# Side-chain swaps in a minibinder against an Hsp90 ATPase activator homologue

The target was the Activator of Hsp90 ATPase homologue 1/2-like C-terminal domain-containing protein from the Terrabacteria group.

Target sequence: MNNQMKITDKKIIITKEVNLPIQRAYELWSTTKGTSELFQTETDIELTPFGKYEIYFILDGNEGERGSETSKVLSFVPNEMISFTWNAPPSYPYVRNHSYQTHVIIRFYKLNDSKTKVELIHHAWPEGDAWDQVFDYFTKAWEFVMTNMTKIKE

Starting binder: SKEEQLEKLLKKVVKEAKEELEKRGVDLREFLKQIERLLSSALEVADEVEVDVEIDEEEDSVNLSITGRDEDGEELFSFQKRVK

Folding the sequences together gives this model.
Amino acid sequence: MNNQMKITDKKIIITKEVNLPIQRAYELWSTTKGTSELFQTETDIELTPFGKYEIYFILDGNEGERGSETSKVLSFVPNEMISFTWNAPPSYPYVRNHSYQTHVIIRFYKLNDSKTKVELIHHAWPEGDAWDQVFDYFTKAWEFVMTNMTKIKE
Amino acid sequence: SKEEQLEKLLKKVVKEAKEELEKRGVDLREFLKQIERLLSSALEVADEVEVDVEIDEEEDSVNLSITGRDEDGEELFSFQKRVK
């Protein structure tokens, strides 16, 4: 337990509406096929507590250096939420190799039979300059992902 | 403008990838729709977007690298998309 770190209240929060039924929106974040569509790359999602939640952003990287390796599913409630741990790109080695990982929550709210509100919350950030740099990176990276999500059609 | 950047980027992808993608049996129309969506989304977030096309002989694939940058040229995000 590496656990003298002070965890802040900092959060990245991004909310978008998508023209998808809630089950389809949930599957974009909770299945290998869905995440492959969402992130437009190779993924490996094992939807079970502590299952893999791996998105491979750098396909020609060494094993373990391709993306979100070591990220794990935390909780999920079908069509309501999924949460997982998150680290950092290899270019931020202090955070990426740290035993502590931040948390991402994706929440889904049915607006109607063909439209869903999706909220991303990336939270549980420790104090520290290295963590703040990764926070800043993900404020833009998640905006790109969430913007691309809004363009996916049924 | 962002619209001009999008058009330039799409033309680059077509020029550099079309022949190789067609050899691999890729539905070029569907592929370009997916790429246009990605590039459009990247341009909404970044000031400049770059795309690089690479033929990966070892993996027998066409790799596209998409990089978003701010006004100062600093990388905001990047990722790769592999085809076949």

All structures and outcomes here were predicted, not measured, and real binding may differ.

## E to A at position 44, Q to D at position 80

With these swaps, predicted binding came out weaker than for the starting binder, the initial reference. E44, on the binder's second helix, had packed against target T147 and formed a salt bridge with K151. Q80, on its third strand, had hydrogen-bonded to the target backbone at F57, L59 and D60. The variant could not be placed reliably, and neither swap could be blamed alone.

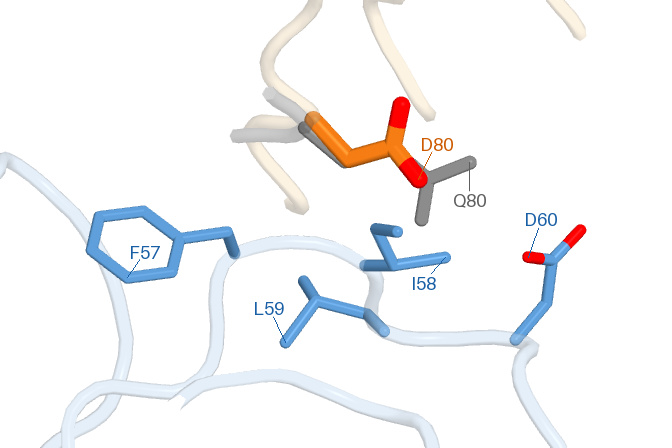
Q to D at position 80 near target F57, I58, L59 and D60, with the old side chain gray, the new one orange and the target blue. Each close-up shows one of several predicted models, with close polar atoms joined by dashes; only those that persist from model to model count as bonds in the text.

## R to M at position 37

This swap was predicted to benefit binding and became the reference. On the second helix, R37 had rested against target K151; methionine reached N148 as well. It probably helped by keeping a long side chain while removing a positive charge beside the lysine.

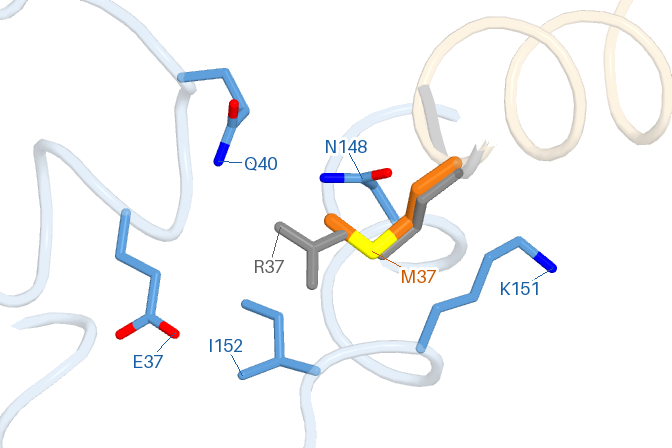
R to M at position 37, with target E37, Q40, N148, K151 and I152.

## M to E at position 37, F to Y at position 79

Compared with the reference, this pair produced much looser modelled binding. M37 had contacted target N148 and K151, while F79, on the third strand, lay against F57 and F144. Burying a charge or a hydroxyl could have been costly, but no dependable pose emerged and the two effects were not separable.

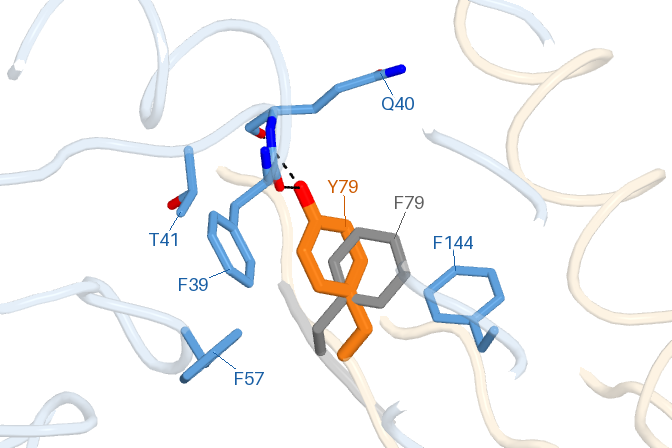
F to Y at position 79, with target F39, Q40, T41, F57 and F144.

## K to Y at position 81

This third-strand swap was predicted to weaken binding greatly. Tyrosine leaned on target Q40 without reproducing the lysine's hydrogen bond, and binder R82 lost its bond to the target's L59 backbone. Packing apparently could not replace those polar contacts.

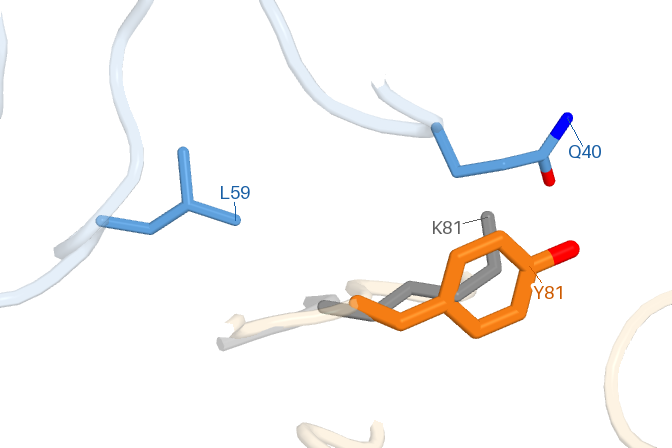
K to Y at position 81, with target Q40 and L59.

## S to K at position 78

With lysine on this part of the third strand, computed binding came out stronger, giving a new reference. Serine had only grazed target Y137 and lysine found no consistent partner, so the benefit seemed indirect. Binder F79 shifted from target F57 toward F39 and Q40, and binder N63 met L59. Binder Q80 lost its backbone bond to F57, but binder E54 also escaped the like charge of target D60.

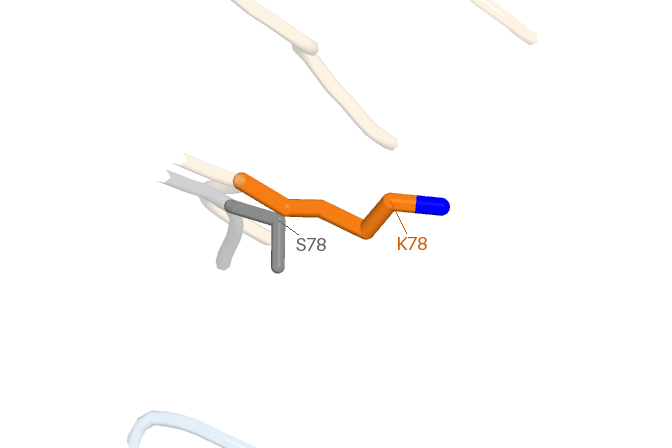
S to K at position 78, with no target residue near enough to draw.

## E to I at position 44

Applied to the reference, this swap was predicted to be highly detrimental. Isoleucine still touched target T147 but could not pair with K151, suggesting that the salt bridge mattered. Binder K81 also lost its bond to target Q40, and binder E54 returned near D60, although binder Q80 regained its backbone bond to F57.

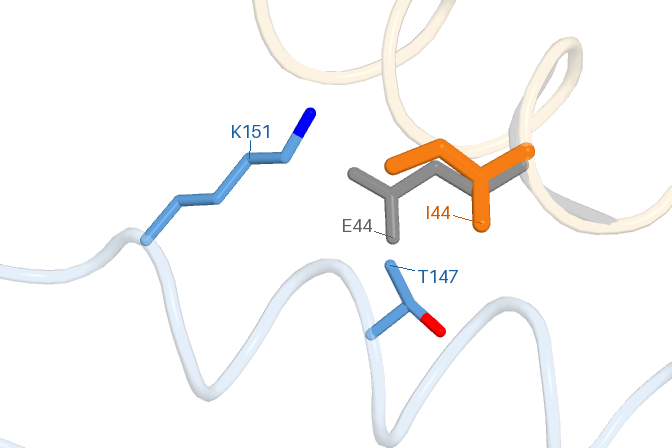
E to I at position 44, with target T147 and K151.

## F to V at position 79

Valine produced tighter predicted binding and was carried forward. It kept target F144 but gave up F39 and Q40, and binder S41 lost a hydrogen bond to the N148 backbone. These losses did not explain the gain; possibly a compact, beta-branched residue suited the strand better.

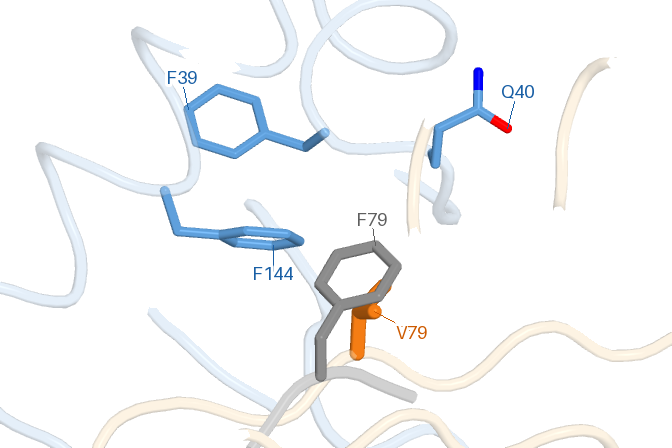
F to V at position 79, with target F39, Q40 and F144.

## M to R at position 37

Restoring arginine was predicted to weaken binding. It touched target K151 and I152, whereas methionine in this reference touched only K151. The extra contact did not compensate, again consistent with repulsion between positive charges.

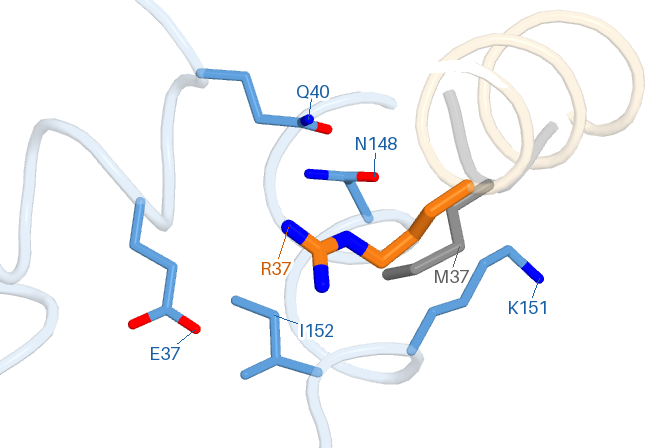
M to R at position 37, with target E37, Q40, N148, K151 and I152.

## L to V at position 76, F to M at position 77

With these third-strand swaps, modelled binding came out about equal, so the reference stayed. Valine retained the leucine's contact with target K140, while methionine kept F144 but lost A141. A new salt bridge from binder D70 to K140 may have offset that loss.

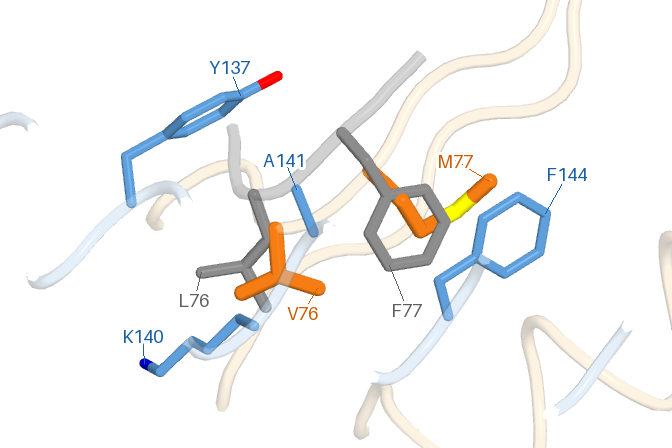
L to V at position 76 and F to M at position 77, with target Y137, K140, A141 and F144.

## E to R at position 75

This charge reversal in a binder loop was predicted to be detrimental. Glutamate had brushed target Y137, and arginine merely brushed S91. The cost may have arisen nearby, where binder F77 lost contact with target A141.

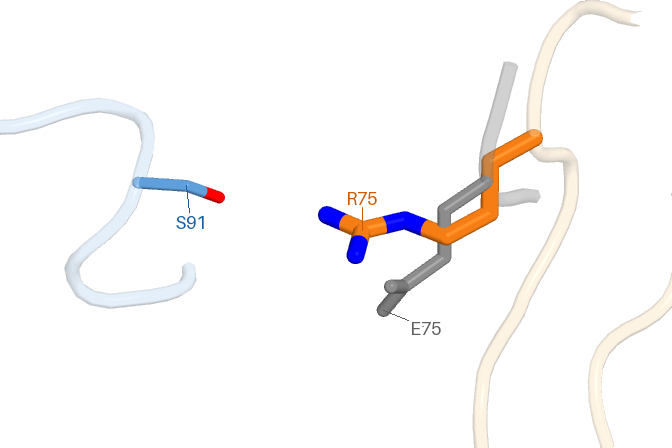
E to R at position 75, with target S91.

## K to V at position 81

Against the reference, valine produced far looser computed binding. It scarcely reached target Q40 and could not hydrogen-bond to it. Both a large and a small replacement had now dropped this bond and fared badly, pointing to a need for a long, flexible donor.

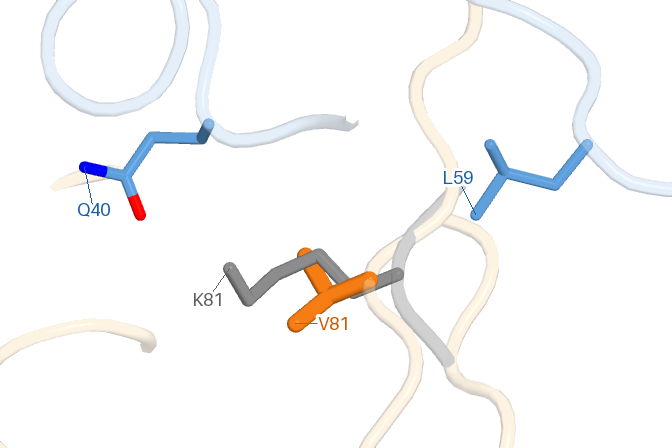
K to V at position 81, with target Q40 and L59.

## S to Y at position 40

This second-helix swap was predicted to weaken binding sharply. Serine had hardly touched target K151, whereas tyrosine packed against it. That contact did not explain the decline, though the ring may have crowded a lysine also engaged by binder M37 and E44.

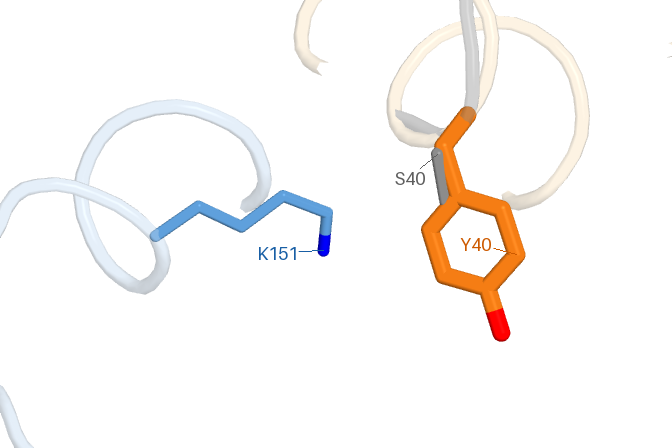
S to Y at position 40, with target K151.

## N to L at position 63, L to V at position 64

With these second-strand swaps, predicted binding came out stronger, and both entered the reference. Neither old residue had held a consistent target contact. L63 now packed against target L59 and D60, while V64 stayed out of contact. Binder K78 and Q80 also gained target I58, and binder V79 gained T41. Better nonpolar coverage of the target loop was a plausible cause, but neither swap was tested alone.

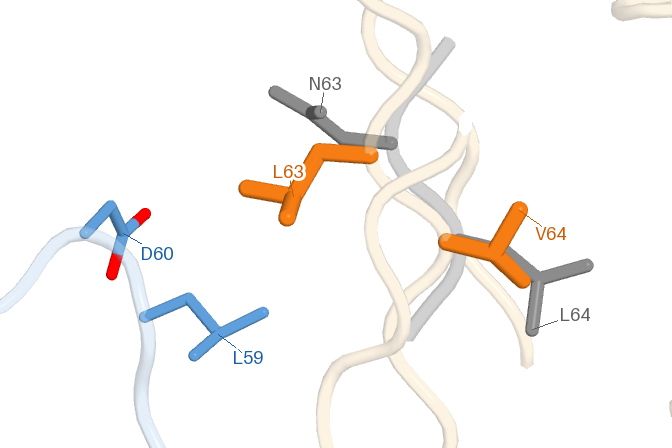
N to L at position 63 and L to V at position 64, with target L59 and D60.

## A to N at position 42

Applied to the second helix, this swap was predicted to be very detrimental. Alanine had sat against target F144, and the asparagine variant had no trustworthy pose. A larger, polar side chain probably fitted poorly against that ring.

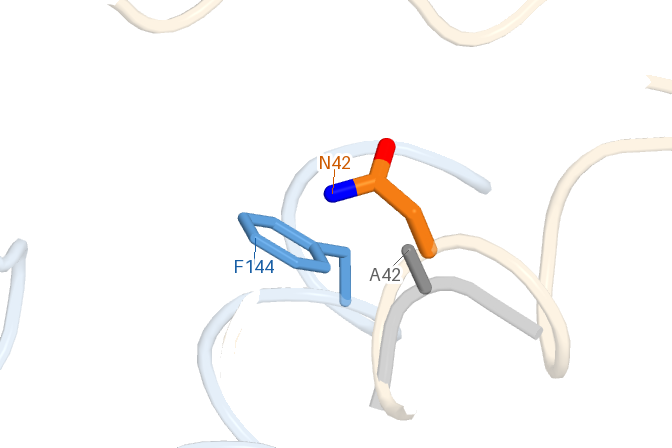
A to N at position 42, with target F144.

## E to K at position 57

This loop swap produced roughly equivalent modelled binding and was not kept. Neither side chain engaged the target consistently, which likely made the charge unimportant.

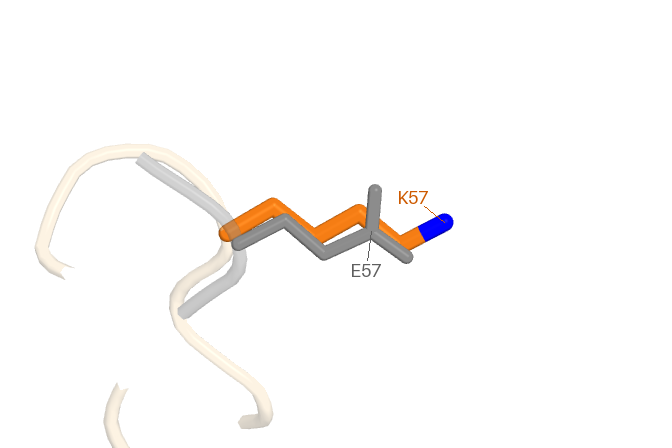
E to K at position 57, with no target residue near enough to draw.

## E to K at positions 59 and 74

These loop swaps were predicted to leave binding about unchanged, so the reference stood. Neither glutamate had a stable target partner. Binder K59 only skimmed target L59, and binder K74 found no lasting contact.

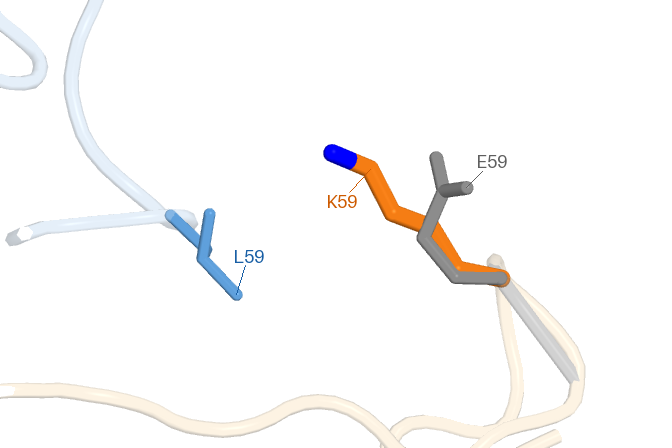
E to K at position 59, with target L59.

## The resulting binder

The best design carried M37, L63, V64, K78 and V79. It was predicted to bind far better than the start, with a confidently modelled interface.

Final binder: SKEEQLEKLLKKVVKEAKEELEKRGVDLREFLKQIEMLLSSALEVADEVEVDVEIDEEEDSVLVSITGRDEDGEELFKVQKRVK

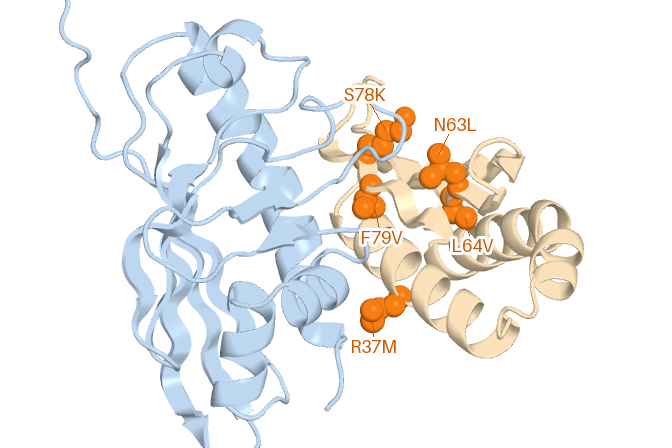
The final complex, with the target pale blue, the binder pale orange and the changed side chains as orange spheres.

## What the predictions favored

Target F144 anchored a largely nonpolar patch covered by binder S41, A42, V45, F77 and V79. The predictions favored alanine over asparagine at 42 and valine over phenylalanine at 79, while tolerating the paired nonpolar swaps at 76 and 77. Around target K151, they favored uncharged methionine at binder position 37, a salt-bridging glutamate at 44 and a small residue at 40.

At the target's loops, they favored binder K81 as a hydrogen-bond donor to Q40. Binder Q80 bonded along the target's F57 to D60 stretch, though its role was never isolated. Binder L63, introduced with V64, covered target L59, and binder K78 ended up against I58.

The changes to avoid were arginine at binder position 37 or 75, bulk at 40, a larger polar group at 42, and loss of the polar contacts at 44 and 81. Charge reversals at binder positions 57, 59 and 74 made little predicted difference.